# Tuning a minibinder against a bacterial DUF4236 protein

The target is a bacterial DUF4236 domain-containing protein.

Target sequence: MGPDLRGVLLGLVEVYQRQERWQDAIACLEKLRRLEPDDVVVKLSLAELLLDAHPGDKNICQKVVRLAEGIENDTSIHAALLLYKARALHGLGLLDAARETLTAALRRKKGRSEELLRALRYERALVYEDLGQRRRSRSELEKLYAEDPDYEDVAERLGL

Starting minibinder: MENLSEEELAELIDRVGEELSEADKSEYSAFRQILRLLQQAAMNLGSEELINEALDVFFKFIGV

Folding the sequences together gives this model.
Amino acid sequence: MGPDLRGVLLGLVEVYQRQERWQDAIACLEKLRRLEPDDVVVKLSLAELLLDAHPGDKNICQKVVRLAEGIENDTSIHAALLLYKARALHGLGLLDAARETLTAALRRKKGRSEELLRALRYERALVYEDLGQRRRSRSELEKLYAEDPDYEDVAERLGL
Amino acid sequence: MENLSEEELAELIDRVGEELSEADKSEYSAFRQILRLLQQAAMNLGSEELINEALDVFFKFIGV
């Protein structure tokens, strides 16, 4: 794809996101993805927007799982896409698959984004809770609280 | 974003983080694409450190 077309599409995504026109932003990212199917950052952007724009939509969750198909834990960007894959699997009620995806993404901690690692652990705590593994869930939440007492809703979930 | 040095990219990531730290949550959507561009630029430079810094900003404020 020529640099001018990529630049135009990315510029439109920025404009549409600033205007909260999520469907228009998604359509531009879909065009980018079809033109550059191996671009992991485009996949990451698309997965995030799809899940944010359509919370709880199982058709969208299935689309995100397909979008992230075959992604390995190569870099922090890849691990971020695995986070959204796991969120989608979680939304589909595929709890064991979600846990496995998060555990694979957490297997590499050295040289990784610390905030991403916290997000992966937080999501896994939510999956553990839905699996009925309350002890594992609370253990993850307690560690997150010790690192940052204001992290998300961790204090609330711990009853503090 | 396209011909940024590592030094310039690091500065932009820091500046975006500062803006987000002062921003209202209703303003976060305006920074999503900017942060993705910074992540792409860090990927293009091959800088694991800058990739992590750009993702740190994103996941601290936007992407939980």
């Amino acid at each position: 794809m020529g640099p001018d077309l990529r630049g135009v599409l990315l510029g439109l995504v920025e404009v549409y996101q600033r205007q909260e026109r999520w469907q228009d932003a998604i359509a531009c990212l879909e065009k980018l993805r079809r033109l550059e199917p191996d671009d992991v950052v485009v996949k990451l952007s698309l997965a995030e927007l799809l899940l944010d724009a359509h919370p709880g939509d199982k058709n969208i969750c299935q689309k995100v799982v397909r979008l992230a198909e075959g992604i390995e834990n190569d870099t922090s960007i890849h691990a971020a896409l695995l986070l959204y894959k796991a969120r989608a699997l979680h939304g589909l009620g595929l709890l064991d698959a979600a846990r496995e995806t998060l555990t694979a993404a957490l297997r590499r901690k050295k040289g990784r984004s610390e905030e991403l690692l916290r997000a992966l652990r937080y999501e896994r705590a939510l999956v553990y809770e839905d699996l009925g593994q309350r002890r594992r869930s609370r253990s993850e939440l307690e560690k997150l609280y010790a690192e940052d007492p204001d992290y998300e809703d961790v204090a609330e979930r711990l009853g503090l | 974003m396209e011909n940024l040095s590592e030094e310039e990219l690091a500065e932009l990531i820091d500046r975006v983080g500062e803006e987000l730290s002062e921003a209202d949550k209703s303003e976060y959507s305006a920074f999503r694409q900017i942060l993705r561009l910074l992540q792409q630029a860090a990927m293009n430079l091959g800088s694991e450190e800058l990739i992590n810094e750009a993702l740190d900003v994103f996941f601290k404020f936007i992407g939980v």

All structures and binding effects described here are computed predictions, and none has been measured.

## The contact faces of binder helices 2 and 3

The first mutant combines R36S and L55T. In the starting design, R36 on helix 2 lies against target L44 and S45, hydrogen bonds to S45 and forms a salt bridge with E48. L55 on helix 3 rests on target S76, I77 and S113. The mutant ranks lower, and its placement on the target is uncertain. Both replacements are small and polar, so they probably leave space unfilled, though their effects cannot be separated.

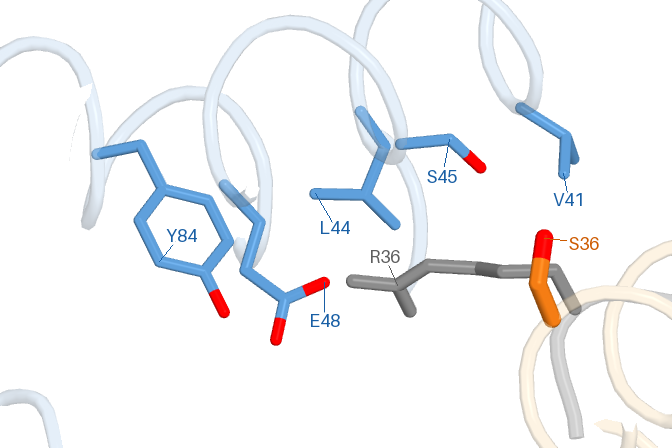
R36S overlaid on the earlier pose near target L44, S45 and E48, with the old side chain gray, the new one orange and target residues blue. Each close-up shows one of several predicted models, with close polar atoms joined by dashes; a bond that most other predictions lack is treated as absent in the text.

The start remains the current lead and next receives R36Y, N52V and D56E. Besides R36, this alters a polar patch on helix 3: N52 hydrogen bonds to target S76 and the backbone of G111 and S113, and D56 to S113 and the backbone of E114 and E115. This mutant also ranks lower, with no reliable binding mode. Valine's side chain cannot hydrogen bond, and glutamate may be too long to reproduce the aspartate geometry.

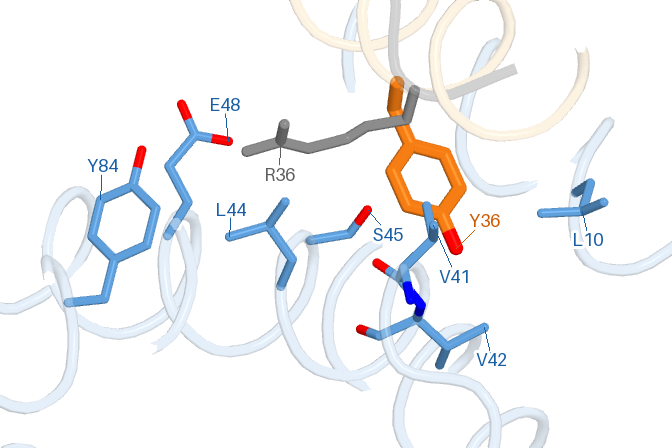
R36Y overlaid on the earlier pose, beside target V41, L44, S45 and E48.

A30K lengthens a helix 2 residue that only grazes target R18. It ranks lower than the current lead, and the model cannot settle on how it binds. No contacts are available to explain the drop.

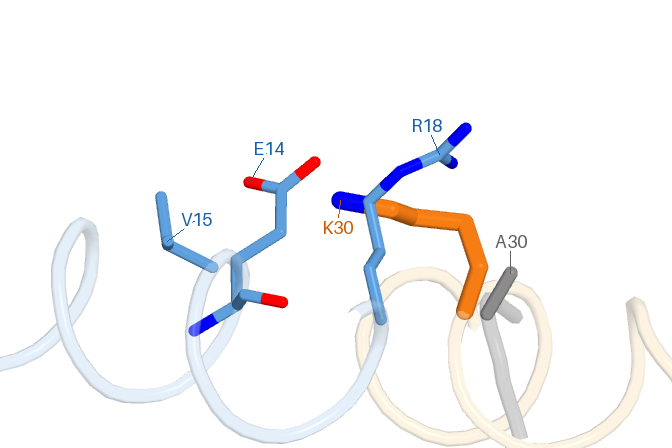
A30K overlaid on the earlier pose, facing target E14, V15 and R18.

F59R replaces a helix 3 ring that nestles among target A80, L83, E115 and L116. The result ranks lower and lacks a dependable pose. Although target E115 offers an opposite charge, the site is mostly nonpolar and probably accommodates arginine poorly.

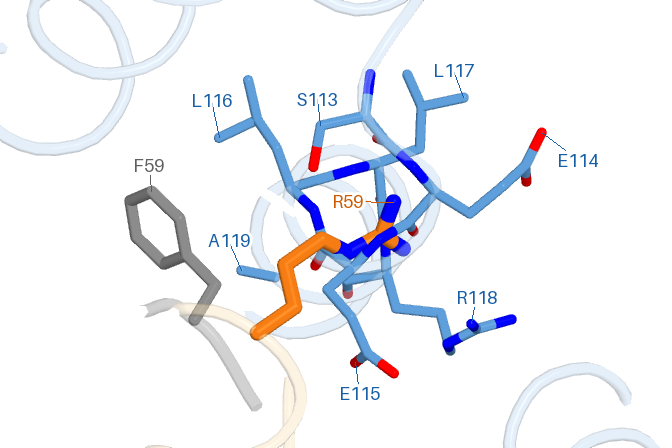
F59R overlaid on the earlier pose, near target E115, L116 and A119.

I34V and R36L come together on helix 2. I34 has no lasting target contact, while R36 bonds to target S45 and E48. The pair ranks lower, again without a clear docking arrangement. Leucine cannot make those polar bonds, which may matter in this background, but trimming I34 could also disturb the binder's own packing.

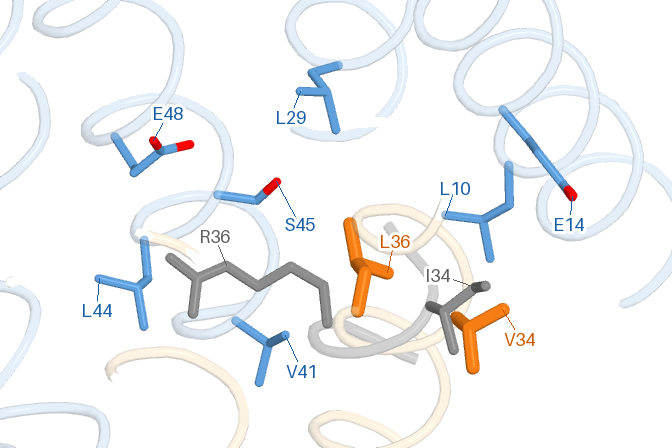
R36L and I34V, with target L10, V41, L44, S45 and E48.

## Helix 2 and its neighbors

L37M and Q40S alter the stretch facing the target's N-terminal helix. L37 touches target L10, and Q40 hydrogen bonds to target R6 and leans on V41. This mutant ranks higher and becomes the current lead. M37 still meets L10, and S40 keeps the bond to R6 while giving up the V41 contact. A shorter polar group and a more flexible hydrophobic one may let the helix seat more comfortably, but neither mutation is tested alone.

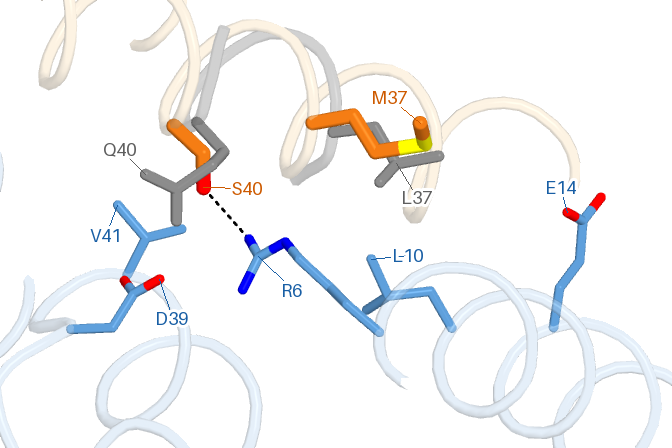
Q40S and L37M, with target R6, L10 and V41.

On this new background, R36F replaces an arginine that touches target V41, L44 and S45 and still bonds to S45 and E48. It ranks far lower, and no trustworthy pose emerges. With the surrounding residues as they are, a rigid ring apparently cannot make up for the lost polar bonds.

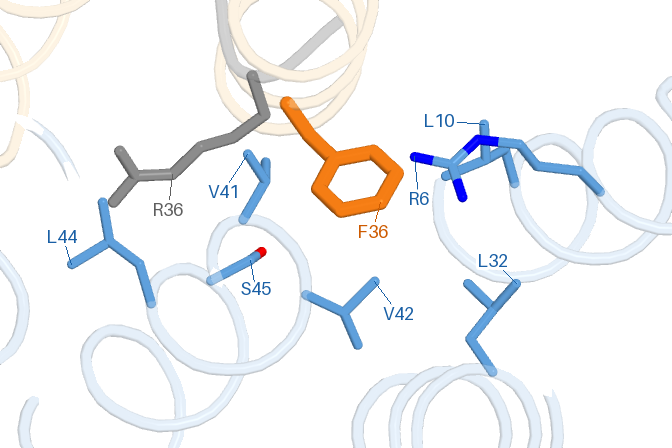
R36F among target L10, V41, L44 and S45.

The next mutant carries Q33M and F59Y. Q33 lies against target E14, and F59 now reaches target A119 as well as A80, L83, E115 and L116. The mutant ranks far lower, with its binding mode unresolved. Tyrosine may push a hydroxyl into a nonpolar site, or methionine may suit the acidic E14 poorly.

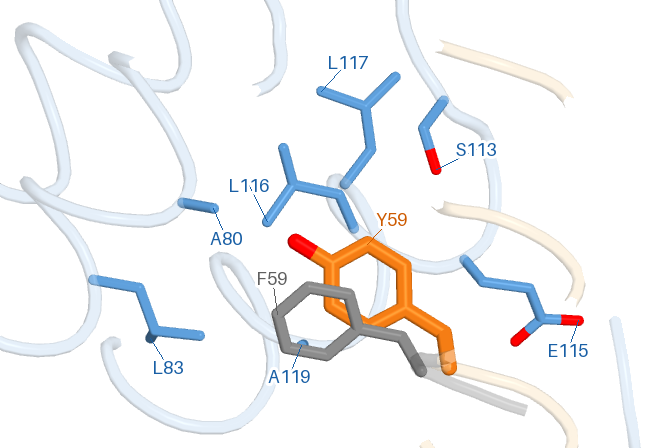
F59Y overlaid on the earlier pose, beside target A80, L83, L116 and A119.

A30K is now tried in the presence of M37 and S40, where A30 just brushes target E14. This time it ranks far higher, and K30 is carried forward. The lysine lies against target R18, and binder R32 adds a close contact with target E48. Since lysine and arginine are both positive, any benefit is more plausibly from packing or a small repositioning of the helix than from their charges. The contacts do not fully explain the reversal, but it shows that a mutation's predicted effect can depend on its background.

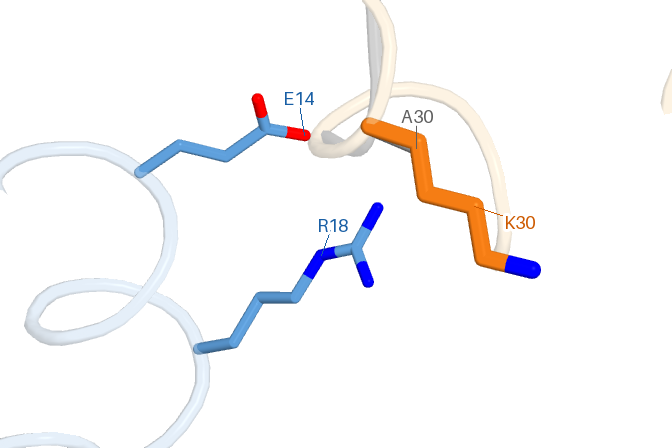
A30K next to target E14 and R18.

Q33K puts a positive charge where glutamine touches target V13 and E14. The mutant ranks far lower than the current lead and cannot be placed with confidence. A nearby glutamate is evidently not enough, perhaps because there is little room for a long side chain here.

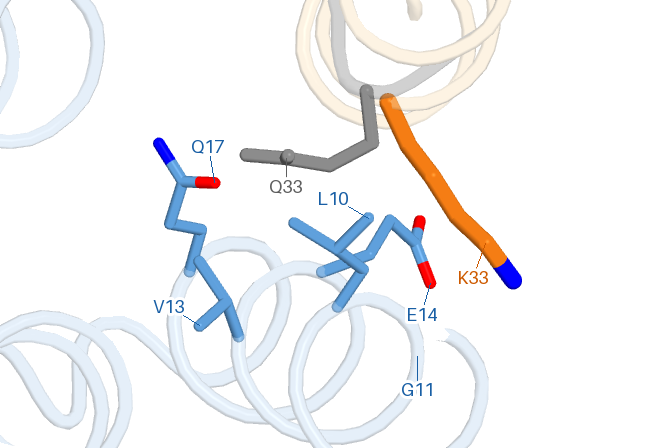
Q33K with target L10, V13, E14 and Q17.

Q33K then appears with E27D and S29P. Neither E27 nor S29, both on helix 2, contacts the target consistently. The combination ranks far lower. D27 forms a salt bridge with target R18, P29 meets E14, Q17 and R18, and K33 touches L10 and pairs with E14. However, binder K30 moves from target R18 to E14, and binder R32 loses its packing against E48. Proline may strain the helix, and the new salt bridges do not rescue the predicted binding.

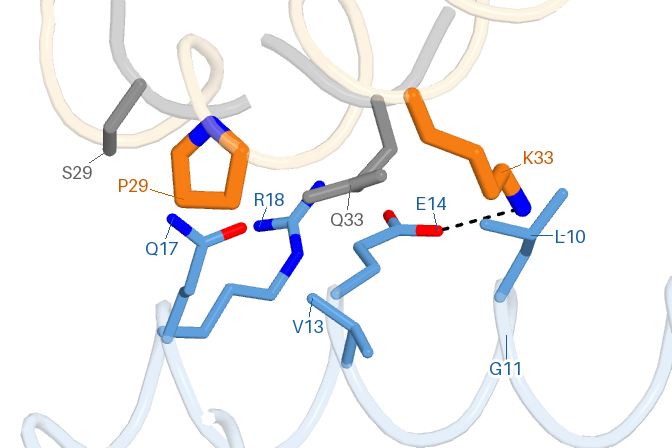
Q33K and S29P, with target L10, E14, Q17 and R18.

## Positions 33 and 59 and the end of helix 3

Q33E, F59M and K60R are introduced together. Q33 sits by target V13 and E14, F59 fills the site around target L83 and L116, and K60 lies along target E115. This mutant ranks far lower and has no well-defined pose. Repulsion between binder E33 and target E14 is one plausible cause, though the mutations are not separated.

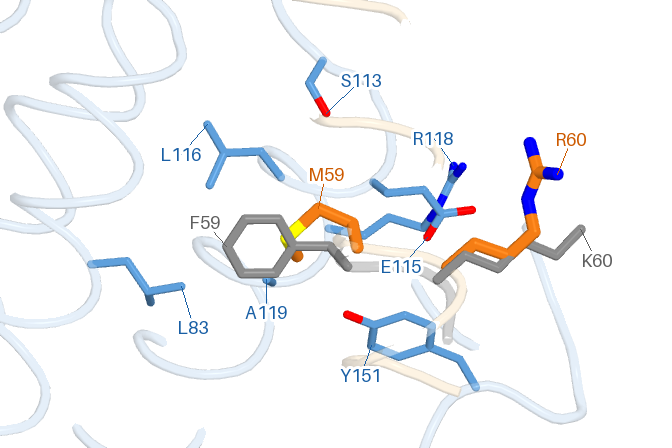
F59M and K60R overlaid on the earlier pose, near target L83, E115 and L116.

L55V, D56S and F59V all shorten helix 3 side chains. These positions cover target I77, bond to the S113 to E115 stretch and fill the site by L116, respectively. Together they rank far lower, leaving the docking uncertain. The smaller residues probably sacrifice both packing and hydrogen bonds, and valine is also a weak helix former.

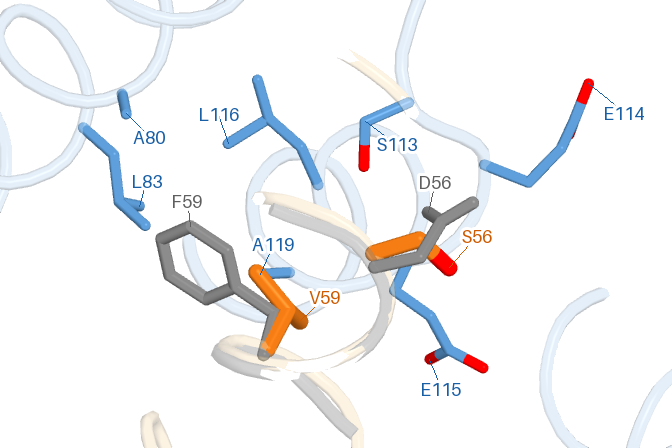
F59V and D56S overlaid on the earlier pose, with target A80, S113, E115 and L116.

Next come M1Y, Q33G and F59M. M1 makes no steady contact, Q33 touches target V13 and E14, and F59 occupies its mostly nonpolar site. The mutant ranks higher, and all three mutations enter the current lead. Y1 remains uninvolved, the G33 backbone hydrogen bonds to target Q17, and M59 retains only E115 and L116 as partners. Binder R36 gives up target L44 and the E48 salt bridge and meets V13, while binder Q39 gains target V41 and L55 gains A80. Removing the side chain at 33 may let helix 2 settle closer, but no single mutation can claim the improvement.

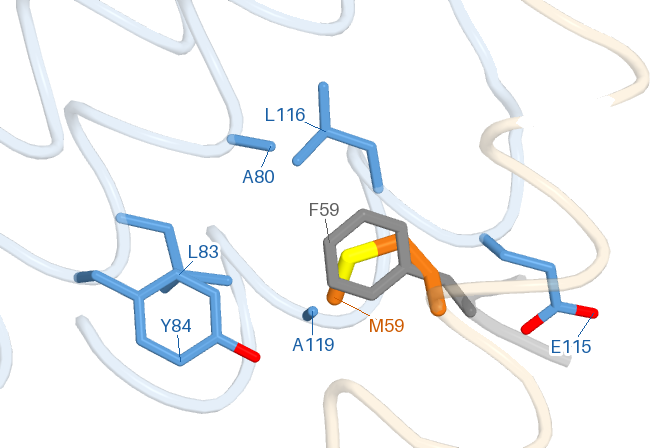
F59M with target A80, L83, E115 and L116.

S40A and V64K change a serine that now only skims target R6 and V41, and the terminal valine beside target E152. The pair ranks far lower. A40 makes only glancing contacts, and K64 touches E152 without forming a salt bridge. The binder shifts, parting its R36, Q39 and F58 from target V13, V41 and L44, respectively. That movement may account for the drop, although its trigger is unclear.

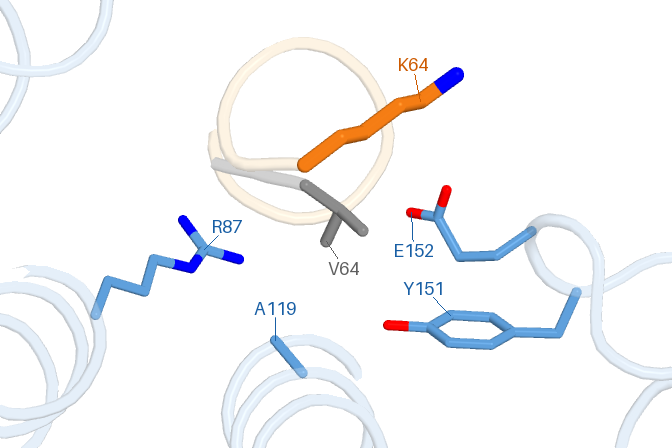
V64K near target R87, Y151 and E152.

## Position 36 and the helix 3 face

R36F is paired with M59F. R36 now touches target V13 and S45 and hydrogen bonds to Q17, while M59 rests on target E115 and L116. The mutant ranks about level with the current lead, which is retained. F36 settles among target L10, V13, L29, V41, V42 and S45, and F59 adds A80, L83 and Y84. Meanwhile, binder L55 loses target A80 and S113, and Q39 loses V41, so gains and losses may cancel. The ring at 36 is tolerated here, possibly because G33 leaves it room or because arginine had already left E48.

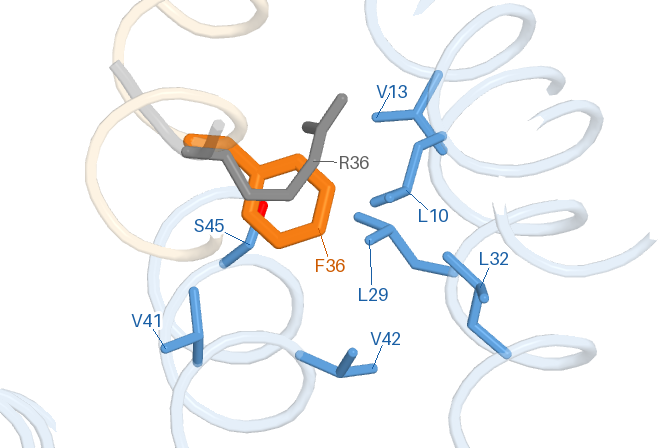
R36F among target L10, V13, L29, V41 and V42.

D56R and I62K both bring positive charge to helix 3. D56 hydrogen bonds to target S113 and the backbone of E114 and E115, and I62 touches target E48. This mutant ranks far lower. K62 forms salt bridges with target E48 and D52, but R56 merely rests on S113, and binder I51 and N52 lose contact with target I77 and R112, respectively. Arginine cannot accept hydrogen bonds from backbone amides as aspartate does, a loss that likely outweighs the new charge pairs.

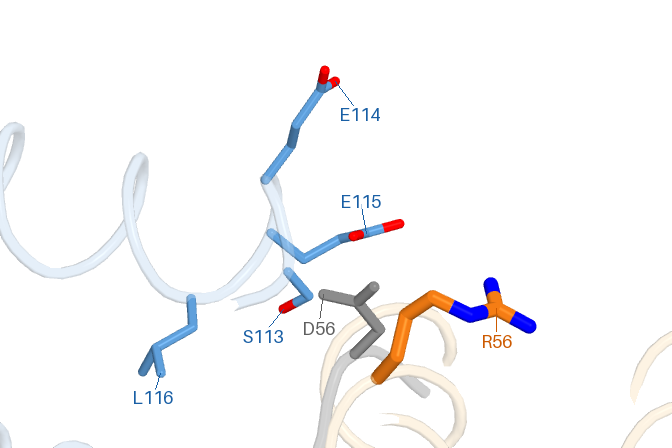
D56R beside target S113, E114, E115 and L116.

## What this target wants from a binder

The best design carries M1Y, A30K, Q33G, L37M, Q40S and F59M. It ranks far higher than the start, and its interface is predicted with confidence.

Final sequence: YENLSEEELAELIDRVGEELSEADKSEYSKFRGILRMLQSAAMNLGSEELINEALDVFMKFIGV

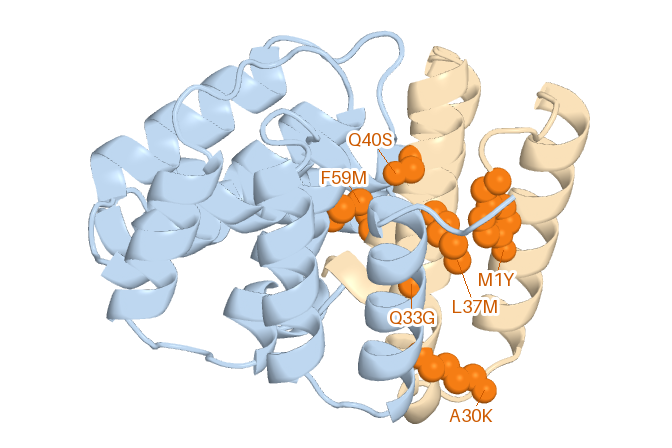
The final complex, with the target pale blue, the binder pale orange and side chains that differ from the start as orange spheres.

On helix 3, the predictions favor short polar side chains, N52 and D56, that hydrogen bond to target S76 and the G111 to E115 stretch. Every mutant altering either ranks lower, though always alongside other mutations. Hydrophobic residues carry the adjoining surface: binder M43, I51 and L55 cover target I77, F58 meets L44 and Y84, and methionine or phenylalanine at 59 lies against L116.

On helix 2, binder R32 supplies salt bridges to target E48 and D52, and glycine at 33 offers its backbone to target Q17. Position 36 takes a large side chain, with arginine serving throughout and phenylalanine matching it only in the mutant containing G33 and F59. K30 helps once M37 and S40 are present, although none of these is a steady contact in the final model.

The predictions disfavor lysine at 33, arginine at 59 and shrinking several helix 3 side chains together. They also caution against adding charges simply because this target has opposite ones nearby, since new salt bridges do not compensate when established packing and backbone hydrogen bonds are lost.